Scientist: The target is a peptidoglycan-binding protein from Streptomyces: MTTRLGLLAAAVAVITGGLSTTADASPAAATLQYGSQGYGVKCVQEAVNDWAWRTGRGWPLSVDGGFGSGTRTWVKKFQSASGVSADGVVGQQTGNSVLANLQGDSTWRHDCYDYVPSTHG

The starting design is a nanobody: QVQLQESGGGVVGPGGSLRLACAFSGRTVSIIVIAWFRQTPGEERDFVAAIKMSSGETSYGDFVEGRFTITRDNAKNTVNLQMNFLKPEDTADYYCAAAVRSSDEKAQNYWGQGTQVTVSS

Modelled complex:
């Protein structure tokens, strides 16, 4: 038989929120090594220069974000002085020392945490 | 960009003195460090002395042993290296370098062409 009635209440609340899933963007940032480019490399170069200044070795590196042979050479020197393997590769152990050597400039240290591999995260 | 020109090299007897000058031009307000390095053929460059342009703080390589003094002359846009009590071991090409930080997130080291110092009997 004839029966009608559908009520459509068309109130759809769409929840469109981004979840802040991480973090902290303090990842195990990628290993930095010969051929790497970017802000993490700038962090390494600044830290090595700060260490070199404090230890009477000058200010040897351009802070240009390019991990070339000069950066690799000085990372090896930095690693030897830091008591880690002097392989020219910035993994988590070397990264811990990099971040420690950026003391005194909160902008560098804060920004670099996200771009330098370390055990802090 | 920054240009650097060394001068003051030459030949001197043991125990003698020379005064090197590093004239800098271009975007000089961005220079954070001026340094002297030296190099003999087949060897890496050795750090000699550096000065931070903002504070006047200086640093010297260990072999300097108080014999050299780095100073700046803001009126002439020069950094000078007074070298006293020169030894034959001080014979090298001496290079001026500038570390320059700009607002473009890049920092670059610029190098002069070098000036020869020869200490001979």

How does it sit on the target?

Colleague: Mostly against two target tryptophans. Numbering sequentially along each chain, without an antibody scheme, the binder's CDR2 residues A50, K52, E57 and S59 gather around target W53, and E57 also hydrogen-bonds to it. V33 in CDR1 and A99 in CDR3 rest against target W59. Framework F47 lies on target G58, and R101 in CDR3 forms a salt bridge with target E46. All the structures and binding effects here are computed, and only experiments could confirm them.

Scientist: What does N109->L do in the binder's CDR3?

Colleague: It makes a far poorer predicted binder. The asparagine only grazes target W59, yet with leucine the nanobody has no reliable placement. The polar amide may matter to the loop, but that faint contact doesn't explain so large a loss.

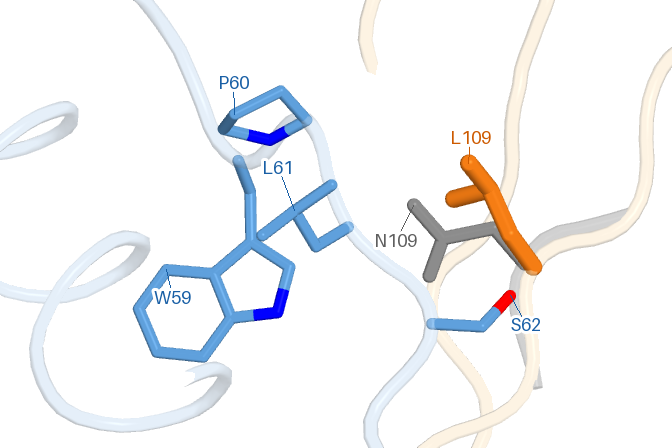
N109->L is overlaid on the earlier pose, with the old side chain gray, the new one orange, and target W59, P60, L61 and S62 blue. These views use one predicted model apiece and draw its polar contacts as dashes; some don't hold up in repeat predictions, and the text doesn't count them.

Scientist: And A99->V, in the same loop?

Colleague: That mutant comes out far behind the start in the prediction. Alanine's methyl group sits against target W59, whereas valine leaves the binding arrangement uncertain. There is probably too little room for a branched side chain.

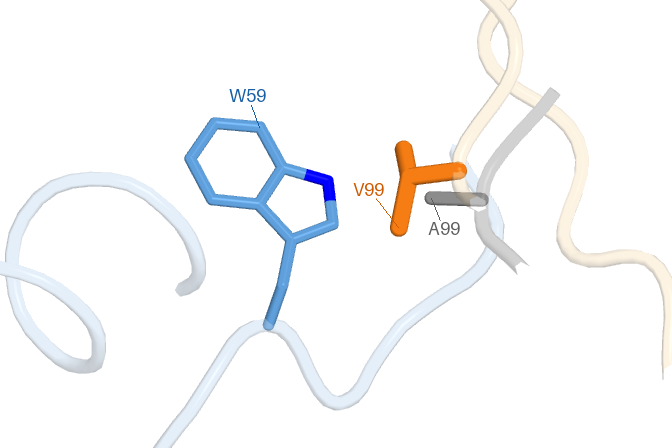
A99->V is shown beside target W59.

Scientist: What about E105->H, also in CDR3?

Colleague: It is a far better predicted binder and becomes the best design so far. Glutamate has no consistent partner, but histidine lies against target Y39 and W108 and hydrogen-bonds to Y39. A polar ring plausibly suits this aromatic patch better than a carboxylate does. The nanobody also shifts: its S59 gains a hydrogen bond to the backbone of target W53 and its Q108 gains one to target S62, while its A99 leaves target W59.

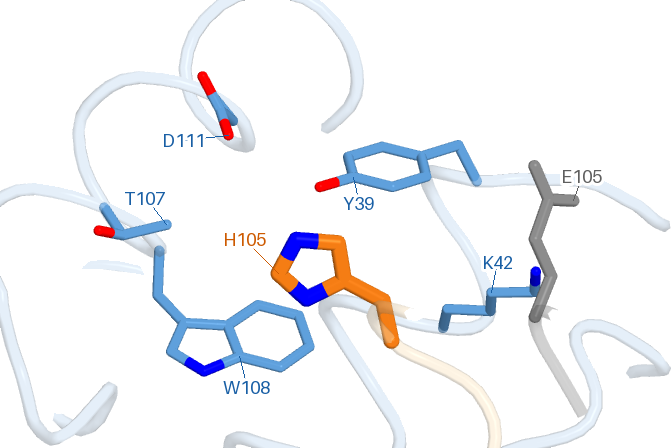
E105->H is shown near target Y39 and W108, with the old binder overlaid on the new pose.

Scientist: Keeping H105, how does Q108->H in CDR3 fare?

Colleague: It falls far behind in the prediction. Glutamine hydrogen-bonds to target S62, and with histidine there the complex cannot be placed with confidence. A rigid ring may not fit where the flexible amide does.

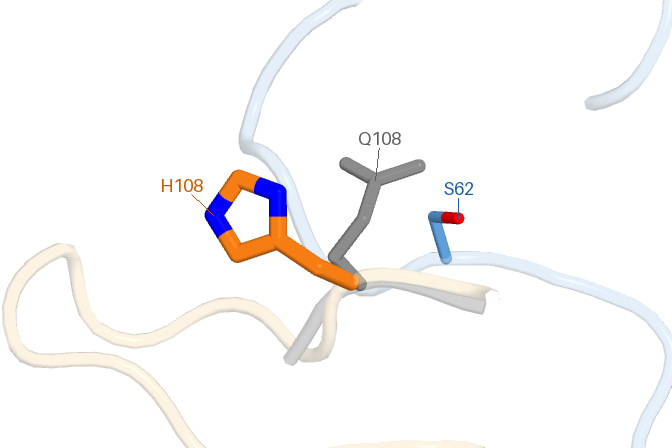
Q108->H is overlaid on the earlier pose beside target S62.

Scientist: And its neighbour, A107->L?

Colleague: The result is a much poorer predicted binder. Alanine rests on target V63, and their backbones share a hydrogen bond. Leucine keeps both contacts and reaches target W59 too, but binder H105 and Q108 lose their hydrogen bonds to target Y39 and S62. The added bulk seems to disturb the rest of the loop.

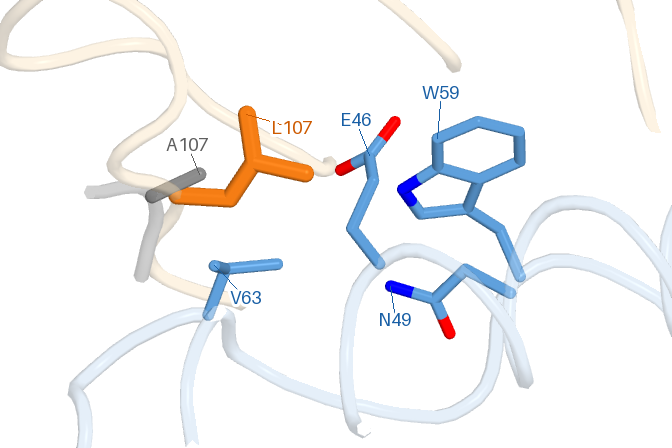
A107->L is shown with target E46, N49, W59 and V63.

Scientist: Over in CDR2, what happens with S59->A?

Colleague: This mutant comes out behind in the prediction. Alanine still lies against target W53, but it lacks the hydroxyl that bonds to that residue's backbone. Losing this hydrogen bond is the likely cost, and serine stays.

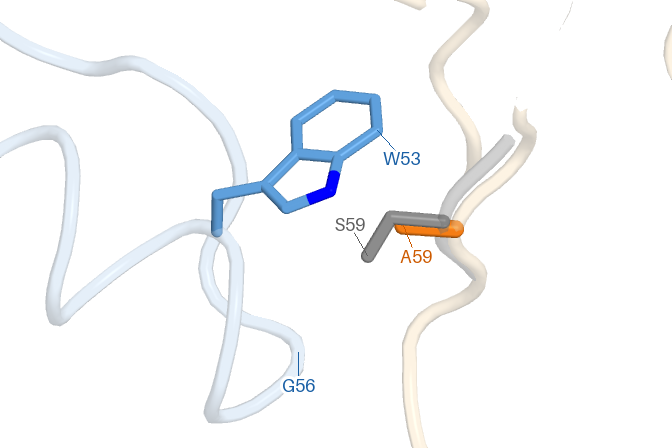
S59->A is shown with target W53 and G56.

Scientist: How about Q108->K in CDR3?

Colleague: Lysine gives a poorer predicted binder. Glutamine's hydrogen bond to target S62 dwindles to a glancing contact. That loss could contribute, as could placing a longer, positively charged side chain here.

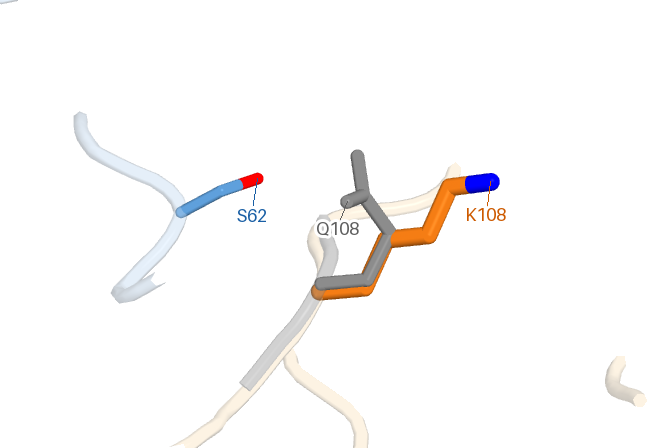
Q108->K is shown beside target S62.

Scientist: What does A107->S do next door?

Colleague: It comes out ahead in the prediction, so S107 joins H105 in the best design so far. Serine keeps the backbone hydrogen bond with target V63, though it no longer nestles against that residue. Binder N109 gains a hydrogen bond to the backbone of target P60, while H105 loses its bond to target Y39. Unlike leucine, a small polar residue may let the loop settle along the target's backbone.

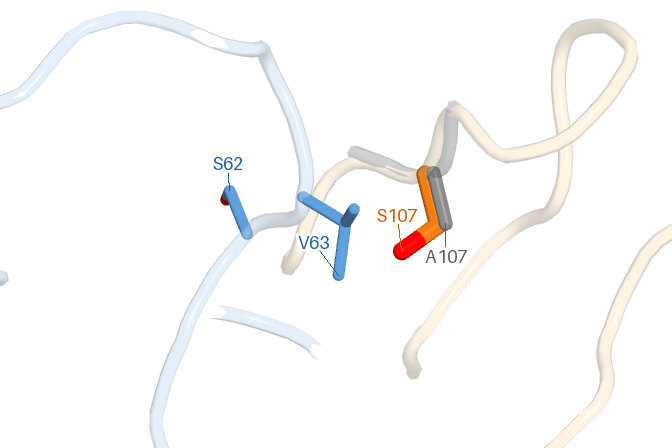
A107->S is shown with target S62 and V63.

Scientist: On that design, what about K106->S in CDR3?

Colleague: Predicted binding is about the same. Lysine lies against target D64, whereas serine hydrogen-bonds to target K42. It looks like an even trade, and the best design so far keeps lysine.

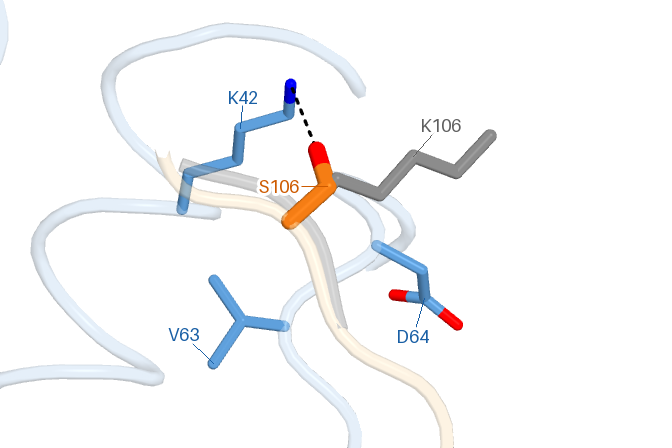
K106->S is shown with target K42, V63 and D64.

Scientist: And T58->W in CDR2?

Colleague: It comes out level in the prediction and isn't kept. Threonine and tryptophan both merely brush target W53, so the large ring adds no real contact surface.

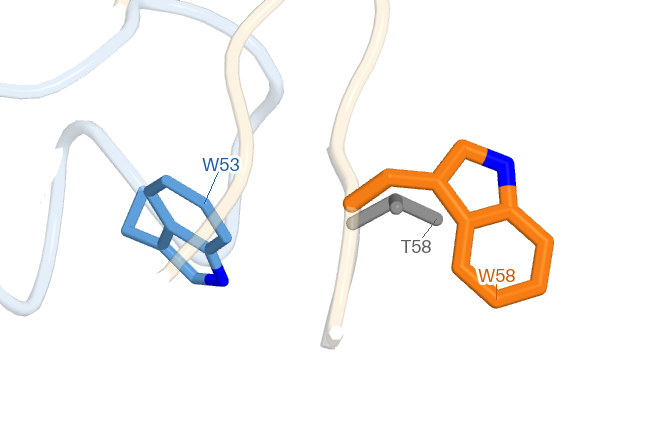
T58->W is shown beside target W53.

Scientist: How does Q108->T in CDR3 compare?

Colleague: There is little change in predicted binding, and glutamine stays. Threonine gives up the hydrogen bond to target S62 and hardly reaches it, so that bond appears dispensable, at least with S107 in the binder. The trouble with histidine and lysine may therefore lie more in their shape or charge.

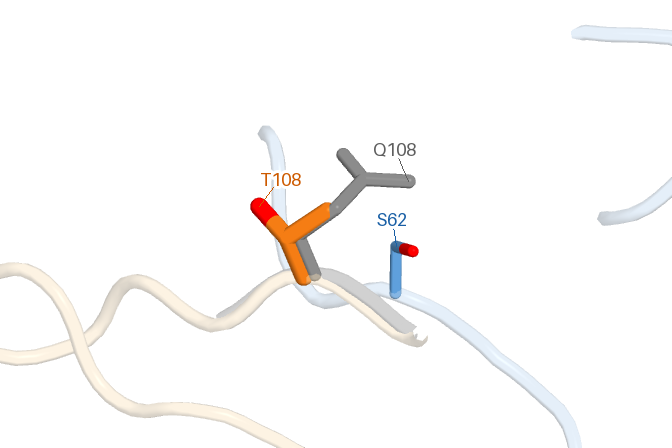
Q108->T is shown beside target S62.

Scientist: What about T58->V in CDR2?

Colleague: The prediction is roughly a tie, so threonine remains. Valine replaces a hydroxyl with a methyl group and has the same marginal contact with target W53. Together with the tryptophan mutant, this suggests a tolerant position.

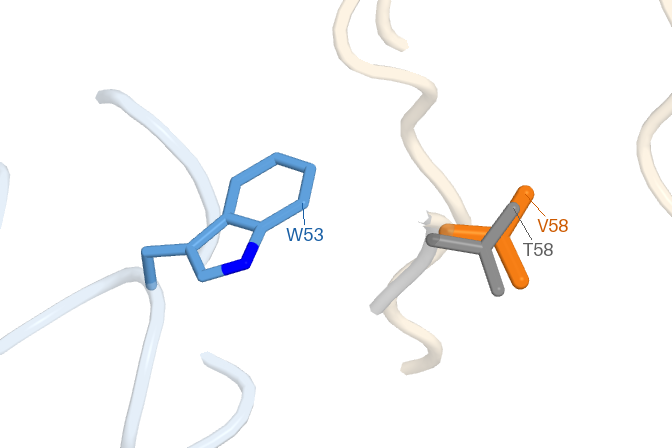
T58->V is shown beside target W53.

Scientist: What happens with I34->M + T58->L + S102->T + K106->S, spanning all three CDRs?

Colleague: That mutant is a better predicted binder, and all four mutations carry forward. At binder position 106, contact with target D64 again gives way to a hydrogen bond with target K42. Binder positions 34 and 102 have no persistent target contact before or after, and 58 still only skims target W53. Since K106->S alone makes little difference, the contacts don't explain the gain, and no single mutation can take the credit.

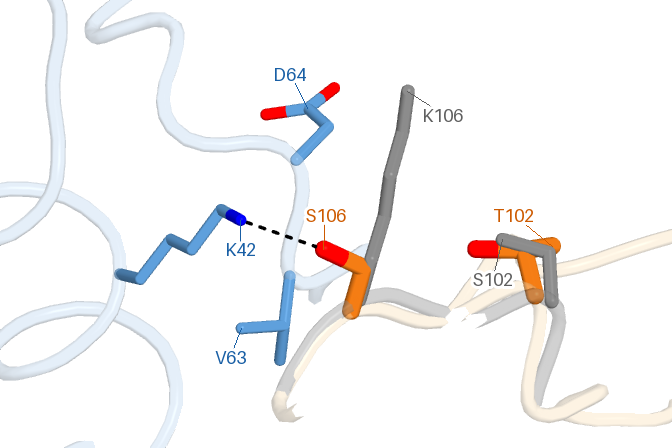
K106->S + S102->T are shown with target K42, V63 and D64.

Scientist: From there, what about I32->L + L58->M + S59->P + N109->S, again across the three CDRs?

Colleague: The prediction puts it far behind. In the best design so far, N109 hydrogen-bonds to the backbones of target W59 and P60, and its own backbone bonds to target S62. Serine there makes only faint contact with target W53, G58 and W59. Proline at binder position 59 loses both the hydrogen bond and the close fit with target W53.

The nanobody shifts, bringing its V33 against target W53 and leaving its M58 and P59 just grazing target G104. Binder position 32 brushes target W59 either way. Losing two anchors to the target's backbone is a plausible cause, though the four mutations can't be separated.

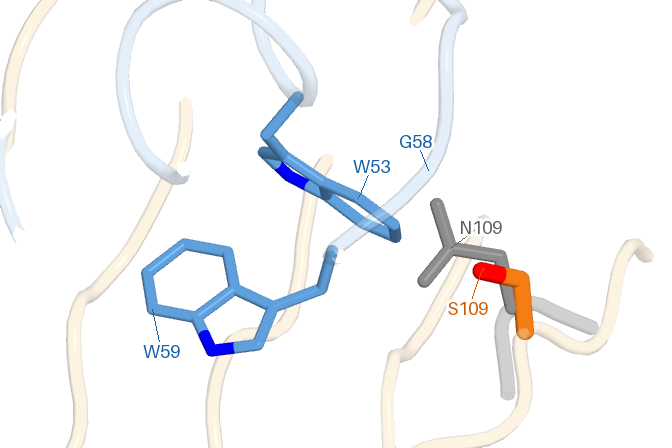
N109->S is shown near target W53, G58 and W59, with the old binder overlaid on the new pose.

Scientist: And N109->Q on its own?

Colleague: Glutamine makes a poorer predicted binder. It keeps the hydrogen bonds to target W59 and S62 and adds close contact with target L61 and S62, but loses the bond to the backbone of target P60. The amide is the same, one carbon farther out, so asparagine's shorter reach probably matches this stretch better.

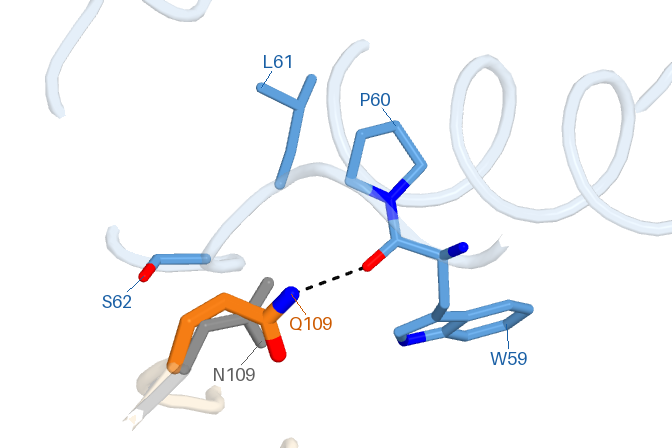
N109->Q is shown with target W59, P60, L61 and S62.

Scientist: What does I32->T + D104->R + S106->R + S107->R do, in CDR1 and CDR3?

Colleague: It comes out far behind in the prediction, despite several new contacts. Binder R107 keeps the backbone bond with target V63, rests against it, and forms a salt bridge with target E46. Binder R106 trades serine's bond to target K42 for contact with target D64 and a bond to its backbone, and binder H105 regains its bond to target Y39. At the margins, binder position 104 moves its light touch from target K42 to target T107, and position 32 no longer brushes target W59.

These contacts don't account for the loss. Three long, positive side chains may crowd the loop or repel each other, but no one mutation can be blamed.

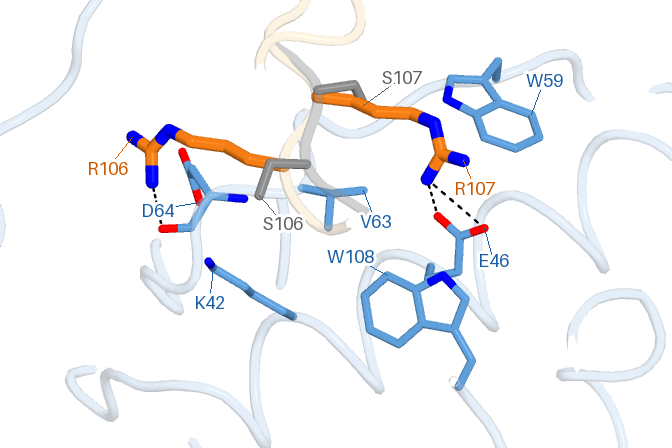
S106->R + S107->R are shown near target K42, E46, V63 and D64, with the old binder overlaid on the new pose.

Scientist: Which design is best overall?

Colleague: The one carrying I34->M + T58->L + S102->T + E105->H + K106->S + A107->S. It is a far better predicted binder than the start, with a confidently modelled interface. Its sequence is: QVQLQESGGGVVGPGGSLRLACAFSGRTVSIIVMAWFRQTPGEERDFVAAIKMSSGELSYGDFVEGRFTITRDNAKNTVNLQMNFLKPEDTADYYCAAAVRTSDHSSQNYWGQGTQVTVSS

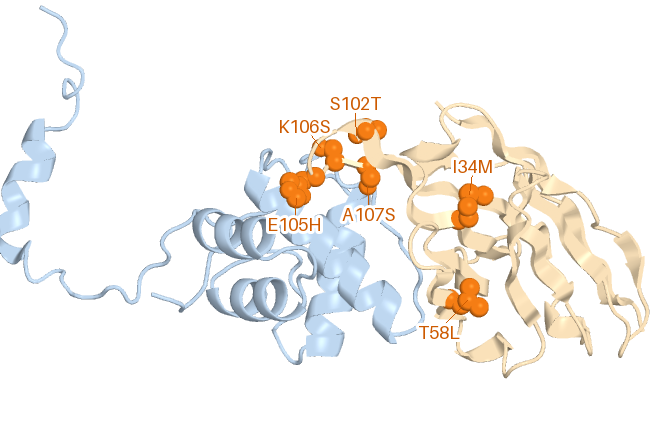
The whole final complex is shown with the target pale blue, the binder pale orange, and side chains that differ from the start as orange spheres.

Scientist: So what does this target want from a binder?

Colleague: The predictions favor covering its tryptophans while hydrogen-bonding along its loop from W59 to V63. Binder A50, K52, E57 and S59 surround target W53, with serine's hydroxyl preferred at 59. Binder V33 covers target W59, and histidine at 105, much preferred to glutamate, meets target W108. From the framework, F47 lies along target G56 to G58 and E44 pairs with target K77, though neither is varied here.

In CDR3, they favor a small serine at 107, whose backbone pairs with target V63, and asparagine at 109 to reach the backbones of target W59 and P60. Binder position 108 accepts glutamine or threonine, 106 accepts serine or lysine, and 58 in CDR2 tolerates a range of sizes.

They disfavor valine at binder position 99, leucine at 107, histidine or lysine at 108, and replacing S59 or N109. A cluster of arginines in CDR3 also looks risky. On this target, an added contact is not enough to improve predicted binding, and compact side chains that preserve the hydrogen bonds to its backbone tend to fare best.